Substitutions in a minibinder against a Mycoplasma amphoriforme NifU domain protein

The target is the NIF system FeS cluster assembly NifU N-terminal domain-containing protein from Mycoplasma amphoriforme.

Target sequence: MDNFDFYLKIKDHQIIDIKYCGEGCVISISANEILCENILEKSQTKAIKIFENFLQLVTTGKPILKSALPEIFFVFDKLYLQPGRINCASLATNSLLKFLESHS

Starting binder: SSAKARAIEKEAKKFMRELRDLKREIARNGGDNEEDKKLLEMLKEMFYFLARLIMKIFEEEFEEEAKNKEEEEEEE

Folding the sequences together gives this model.
Amino acid sequence: MDNFDFYLKIKDHQIIDIKYCGEGCVISISANEILCENILEKSQTKAIKIFENFLQLVTTGKPILKSALPEIFFVFDKLYLQPGRINCASLATNSLLKFLESHS
Amino acid sequence: SSAKARAIEKEAKKFMRELRDLKREIARNGGDNEEDKKLLEMLKEMFYFLARLIMKIFEEEFEEEAKNKEEEEEEE
């Protein structure tokens, strides 16, 4: 079972630090690290757009807007064909999106 | 080939965890000199390469399973 706890520092509507701890499958480790690398120092608005586009990508194979999603995330563009692996890629993103939306 | 894919997944997960831990250790010790910045960038690129490799392996495994299922259905 994948179990991650995320820790964010936000200042002036920017994500100035993000960390996590926990264990999971190789897909979740990959997704979590890529997520942290690409939302660090982004505004909350930009991070929300990244989260929304990543979630669309892993569930349907395409983002809402291709230019809003850093290129590395597209390694996950075939996950939608393997429903049992979608949660590994998306669990952290779903939680972070809900958190940011409730605090924006 | 399925057994080989699972073995590669296991080793890639172990390596990804080691890269993550090393990156965090460098950042924890300051991580602000030029050698550390170059090392952190290299570790990021290695991680991205492994992520691409692993996702490609899962994609190929899925496509092979789908192809084999179609062939079995035609033989029936």
């Amino acid at each position: 079972m994948d179990n991650f706890d995320f820790y964010l520092k936000i200042k002036d509507h920017q994500i100035i630090d993000i960390k996590y701890c926990g264990e999971g499958c190789v897909i979740s480790i990959s997704a979590n690290e890529i997520l942290c690398e690409n939302i660090l120092e982004k505004s909350q608005t930009k991070a929300i757009k990244i989260f929304e586009n990543f979630l669309q990508l892993v569930t349907t194979g395409k983002p809402i807007l291709k230019s809003a999603l850093p290129e590395i995330f597209f390694v996950f563009d075939k996950l939608y064909l393997q429903p049992g692996r979608i949660n590994c890629a998306s669990l952290a993103t779903n939680s972070l999106l809900k958190f940011l939306e409730s605090h924006s | 080939s399925s057994a080989k894919a699972r073995a590669i997944e296991k080793e890639a997960k172990k390596f990804m965890r080691e890269l993550r831990d090393l990156k965090r250790e460098i950042a924890r010790n300051g991580g602000d000199n030029e050698e550390d910045k170059k090392l952190l960038e290299m570790l990021k690129e290695m991680f991205y390469f492994l992520a691409r490799l692993i996702m490609k392996i899962f994609e190929e495994e899925f496509e092979e399973e789908a192809k084999n299922k179609e062939e079995e259905e035609e033989e029936e």

All structures and binding outcomes here are computed, not measured.

The first mutant is Y48L+F58M, both in the binder's second helix. Tyr48 lies against the target's Ile34 and Ile72 and hydrogen-bonds to Asn38, while Phe58 covers the target's Val26, Ile27 and Arg85. The mutant is far less likely to bind, by the model, and the starting design remains the baseline. No reliable pose emerges, so the cost cannot be traced to either lost ring.

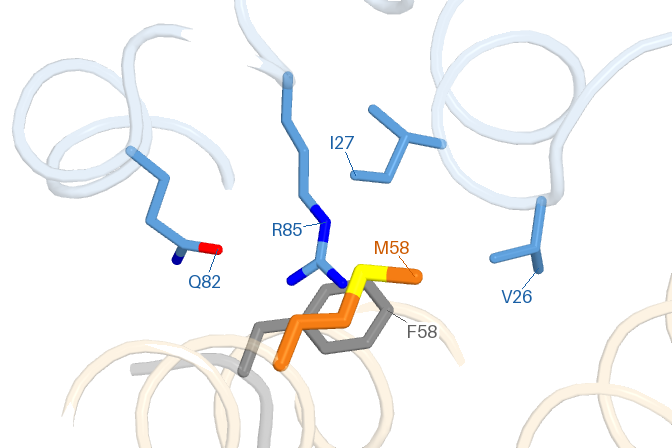
F58M beside the target's Val26, Ile27 and Arg85, with the old side chain gray, the new one orange and target residues blue. Each close-up shows one of several predicted models, with close polar atoms joined by dashes; the discussion ignores those that don't recur across predictions.

Next is R24A+E59N. Arg24, in the first helix, bonds to the backbone of the target's Tyr20 and pairs with its Glu33; Glu59 rests against the target's Lys78. Predicted affinity rises, and this becomes the baseline. Ala24 makes no lasting contact, Asn59 stays against Lys78, and the binder's Arg20 shifts from Glu33 to Tyr20. The contacts do not explain the gain, but the salt bridge from position 24 appears dispensable.

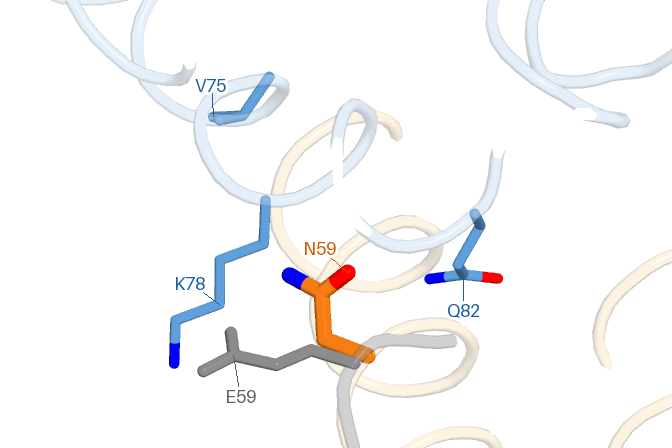
E59N with the target's Val75, Lys78 and Gln82.

In K13A+F58I, Lys13 starts out bonded to the backbone of the target's Gly24 and touching Val26 and Ile29, with Phe58 still over Val26, Ile27 and Arg85. This mutant is predicted to bind more tightly, and both substitutions are carried forward. Ala13 keeps Val26, Ile58 keeps Ile27 and Arg85, and the binder's Glu9 gains a salt bridge to Arg85. Smaller side chains may let the helices settle closer here.

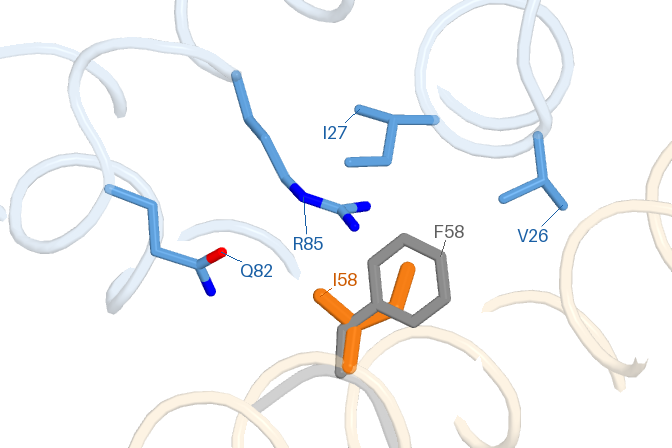
F58I with the target's Val26, Ile27, Gln82 and Arg85.

K44I+E63P replaces Lys44, which lies along the target's Glu37, and Glu63, which pairs with the target's Lys78. The modelled interface deteriorates sharply. Ile44 still touches Glu37 but offers it no countercharge, and neither Pro63 nor Asn59 holds Lys78. Proline probably also distorts the second helix, since it cannot donate a backbone hydrogen bond.

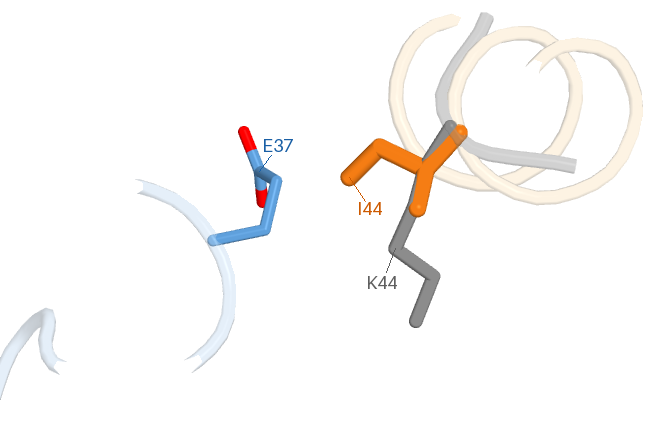
K44I beside the target's Glu37.

A13G+R17V+R52M+F62V spans both helices. Ala13 touches the target's Val26, Arg17 its Ile29, Arg52 its Ile72 and Val75, and Phe62 its Leu81 and Gln82. The mutant comes out far behind in the prediction. Met52 and Val62 keep the old partners, whereas Gly13 and Val17 only graze theirs. Thinner packing is a plausible cause, and glycine and valine also favor helices less than the residues they replace.

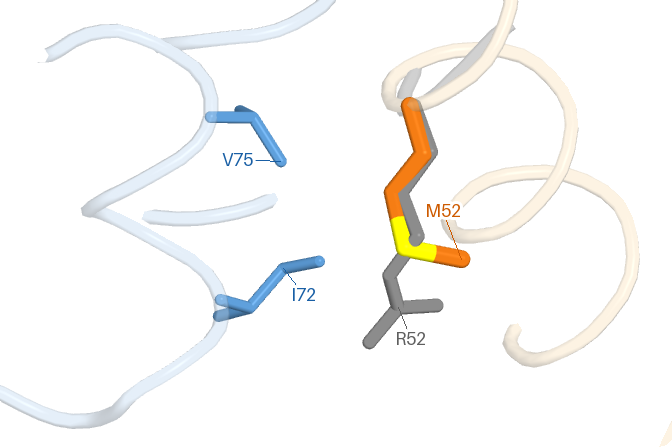
R52M with the target's Ile72 and Val75.

E9L+Y48M alters Glu9, which touches the target's Val26 and pairs with Arg85, and Tyr48, which now meets the target's Ile34, Glu37 and Ile72 as well as bonding to Asn38. Predicted affinity falls steeply. Leu9 drifts off the target, and Met48 retains the packing without the hydrogen bond. Both replacements remove a polar link that likely helps position the helices.

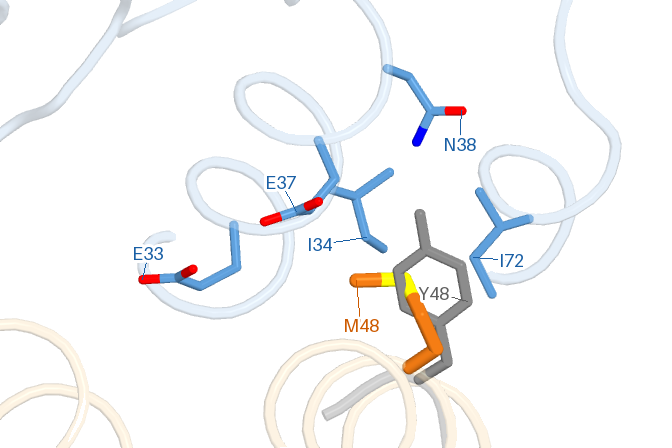
Y48M with the target's Ile34, Glu37, Asn38 and Ile72.

The next mutant is A12V+K23H+Y48F+I58E. Ala12 only brushes the target's Val26, Lys23 pairs with its Glu33 and Glu37, Tyr48 bonds to its Asn38, and Ile58 meets its Ile27 and Arg85. By the model, binding becomes much less likely, with no dependable pose to inspect. The weakened charge at 23, the missing hydroxyl at 48 and an acid next to Ile27 could each contribute.

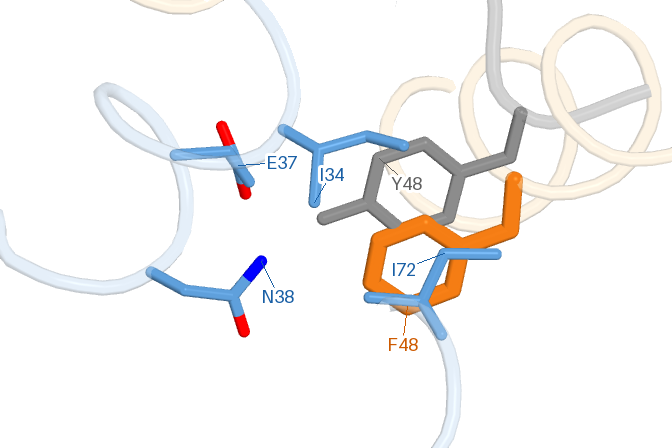
Y48F with the target's Ile34, Glu37, Asn38 and Ile72.

F47Y+Y48H+R52L+I58Q works along the second helix. Phe47 sits on the target's Ile29, Ser30 and Glu33, Tyr48 reaches its Asn38, Arg52 spans its Ile72 and Val75, and Ile58 meets its Ile27 and Arg85. The mutant is predicted to bind much more weakly. Tyr47 keeps only Glu33, His48 gives up Ile34 and Asn38, and Leu52 loses Ile72. New hydrogen bonds, from His48 to Glu37 and Gln58 to Arg85, apparently cannot make up for these losses.

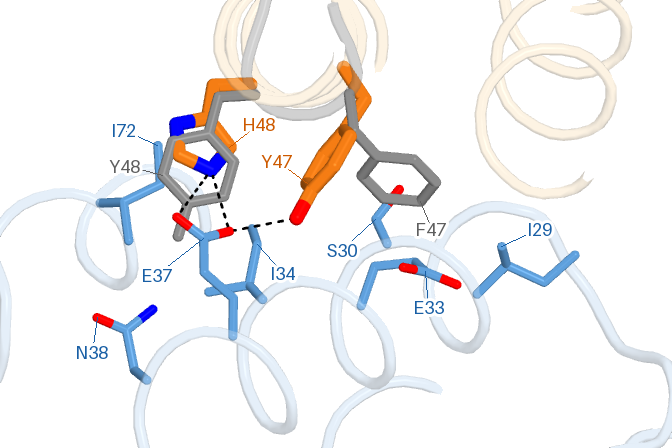
Y48H and F47Y with the target's Ile29, Ser30, Glu33, Ile34, Glu37, Asn38 and Ile72.

K23E+F47Y changes the lysine paired with the target's Glu33 and Glu37 and the phenylalanine over its Ile29, Ser30 and Glu33. Predicted affinity falls. Glu23 now faces those glutamates with a like charge, which should repel. Tyr47 again loses Ile29 and Ser30, suggesting that the added hydroxyl keeps the ring from seating.

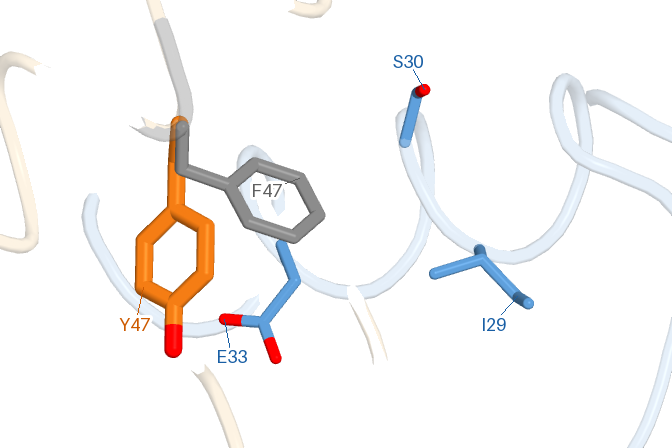
F47Y with the target's Ile29, Ser30 and Glu33.

In A13P+I54M, both original residues touch the target's Val26, one from each helix. This pair comes out behind in the prediction. Pro13 and Met54 both still reach Val26, though the binder's Glu9 no longer does. A proline may bend the first helix, and flexible methionine may fit less snugly than isoleucine.

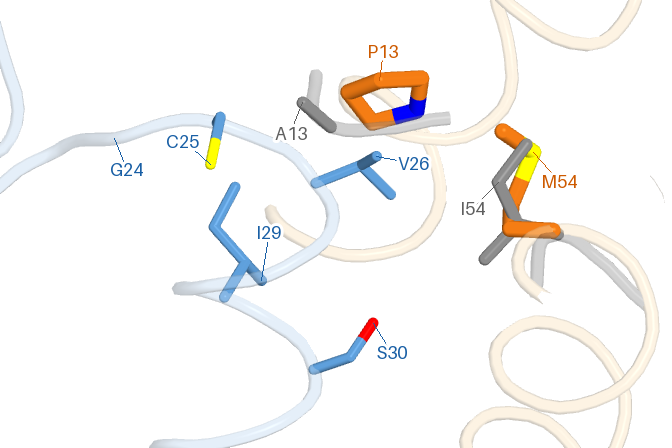
A13P and I54M with the target's Gly24, Cys25, Val26, Ile29 and Ser30.

E9R+F62L substitutes Glu9, the partner of the target's Val26 and Arg85, and Phe62, which lies on its Leu81 and Gln82. The modelled interface deteriorates. Leu62 preserves its contacts, but Arg9 has no stable partner and the binder's Met16 slips from Val26 to Ser30. Losing the acid opposite Arg85 is the likelier cause.

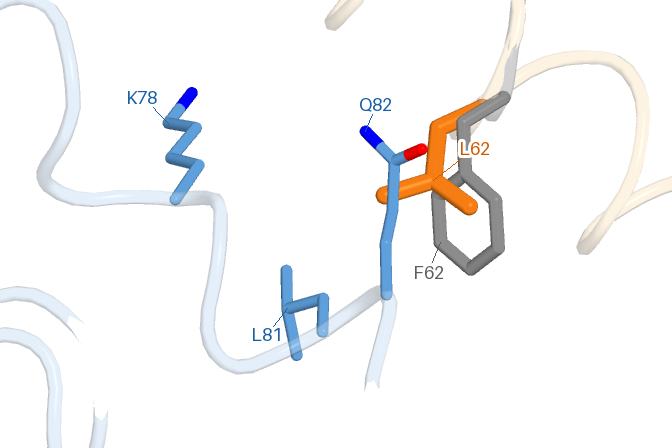
F62L with the target's Lys78, Leu81 and Gln82.

R52K+N59F replaces Arg52, over the target's Ile72 and Val75, and Asn59, against its Lys78. Predicted affinity is essentially unchanged, and the baseline stays. Lys52 keeps the same partners, while Phe59 spreads across the target's Val75, Phe76, Lys78 and Leu79. Either the broader contact adds little or a cost at position 52 offsets it.

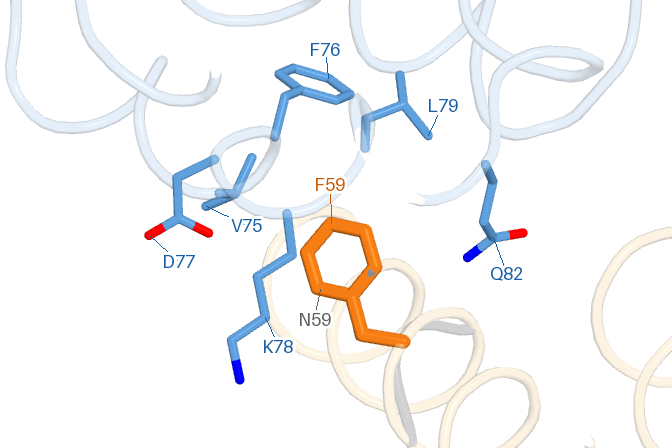
N59F with the target's Val75, Phe76, Lys78 and Leu79.

In M16Y+Y48N+I58L+N59H, the outgoing Met16 touches the target's Val26, Tyr48 its Ile34, Glu37, Asn38 and Ile72, Ile58 its Ile27 and Arg85, and Asn59 its Lys78. The mutant is far less likely to bind, by the model. Leu58 and His59 hold their places, but Asn48 reaches only Ile72. Tyr16 adds Ile29 and a hydrogen bond to Ser30, while the binder's Phe47 loses both residues. The short side chain at 48 and crowding of Phe47 are both plausible causes.

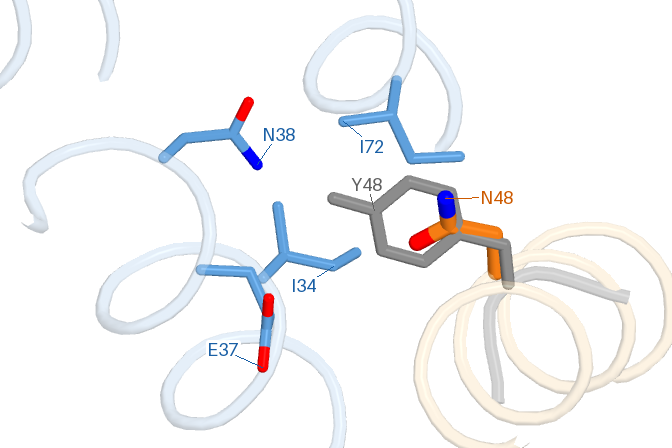
Y48N with the target's Ile34, Glu37, Asn38 and Ile72.

E9D+R17L+F47Y+F62K follows. Glu9 meets the target's Val26 and Arg85, Arg17 its Ile29, Phe47 its Ile29, Ser30 and Glu33, and Phe62 its Leu81 and Gln82. Predicted affinity drops a long way. Leu17 adds the target's Tyr20, but Tyr47 once more keeps only Glu33 and Lys62 lets go of Leu81. Asp9 loses the salt bridge despite its charge, presumably because it is too short.

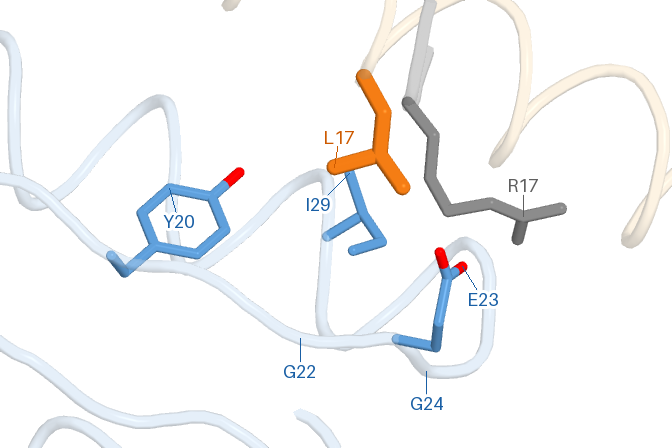
R17L with the target's Tyr20, Gly22, Glu23, Gly24 and Ile29.

M16V+R52K changes Met16, on the target's Val26, and Arg52, on its Ile72 and Val75. The mutant is predicted to bind more weakly. Lys52 keeps its partners, whereas Val16 moves to Ile29 and the binder's Phe47 loses that contact. Since R52K also appears in the neutral R52K+N59F, the shorter, branched Val16 is the main suspect, though it is not tested alone.

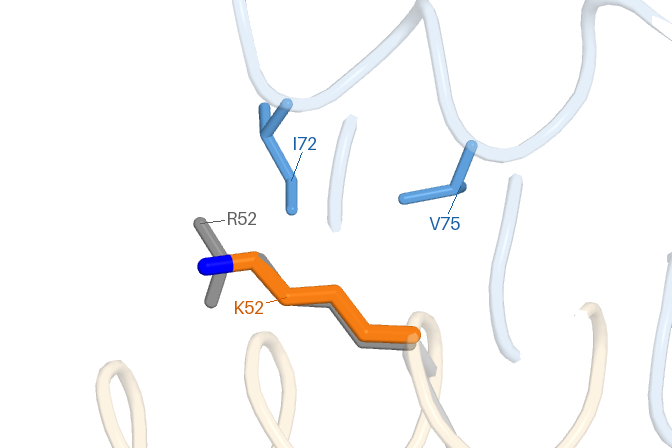
R52K with the target's Ile72 and Val75.

In I8V+R20L+F62A+E75N, the binder's Ile8 and Glu75 have no regular contact with the target. Arg20 leans on the target's Tyr20 and bonds to the backbone of its Gly22, and Phe62 lies on its Leu81 and Gln82. The modelled interface improves, making this the new baseline. Val8 and Asn75 stay off the target, Leu20 settles against Glu33, and Ala62 still meets Leu81 and Gln82. The binder's Asn59 gains a hydrogen bond to the backbone of the target's Val75, and Glu63 lies closer along Lys78. Less bulk at 62 may allow that closer approach, though no substitution can be credited alone.

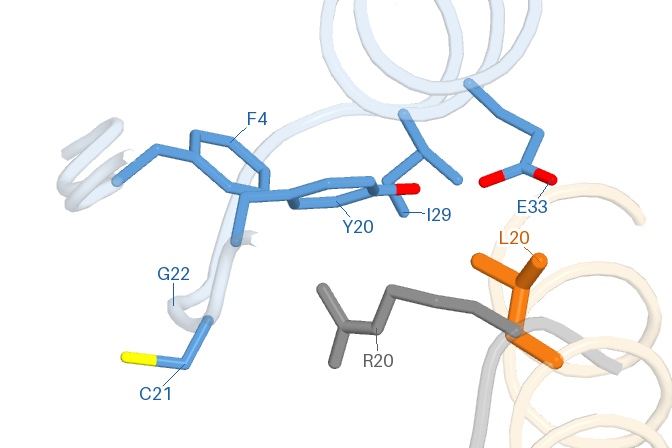
R20L with the target's Tyr20, Gly22, Ile29 and Glu33.

This last mutant is the best overall and is predicted to bind far more tightly than the starting design, with a confidently modelled interface. It carries I8V+K13A+R20L+R24A+F58I+E59N+F62A+E75N.

Final binder: SSAKARAVEKEAAKFMRELLDLKAEIARNGGDNEEDKKLLEMLKEMFYFLARLIMKIINEEAEEEAKNKEEEEENE

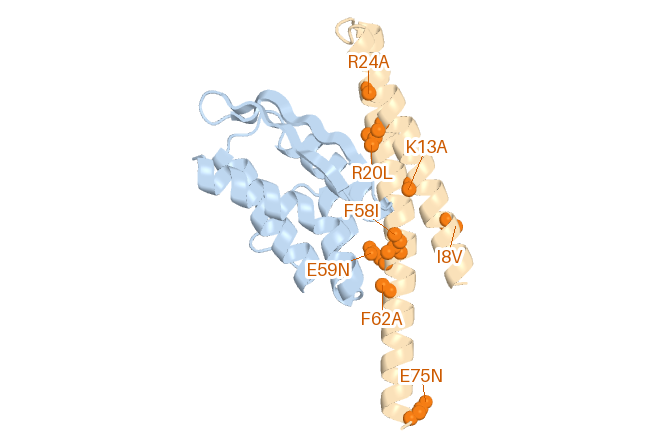
The final complex, with the target pale blue, the binder pale orange and side chains that differ from the start as orange spheres.

The predictions favor two helices that lay nonpolar side chains along the target's helical face, though every inference here comes from combined substitutions. The binder's Ala13, Met16 and Ile54 surround the target's Val26, Ile58 meets Ile27, and Met55 covers Val75, Phe76 and Leu79. A long side chain at binder position 52 spans the target's Ile72 and Val75. Position 47 appears to need phenylalanine to sit on the target's Ile29 and Ser30. Position 48 appears to need tyrosine, which combines packing with a hydrogen bond to the target's Asn38; every mutant that replaces it falls far behind.

Around this core, the model favors matched charges: the binder's Glu9 opposite the target's Arg85, Lys23 opposite Glu33 and Glu37, Lys44 beside Glu37, and Glu63 opposite Lys78. Alanine suffices at binder positions 13, 24 and 62, and leucine serves at 20. The predictions argue against proline or glycine within the helices, reversed charges at 9 or 23, a shorter acid at 9, tyrosine at 47, and valine or tyrosine at 16. Extra hydrogen bonds or broader contacts bring no predicted gain in themselves, especially when the packing around Phe47 and Tyr48 is lost.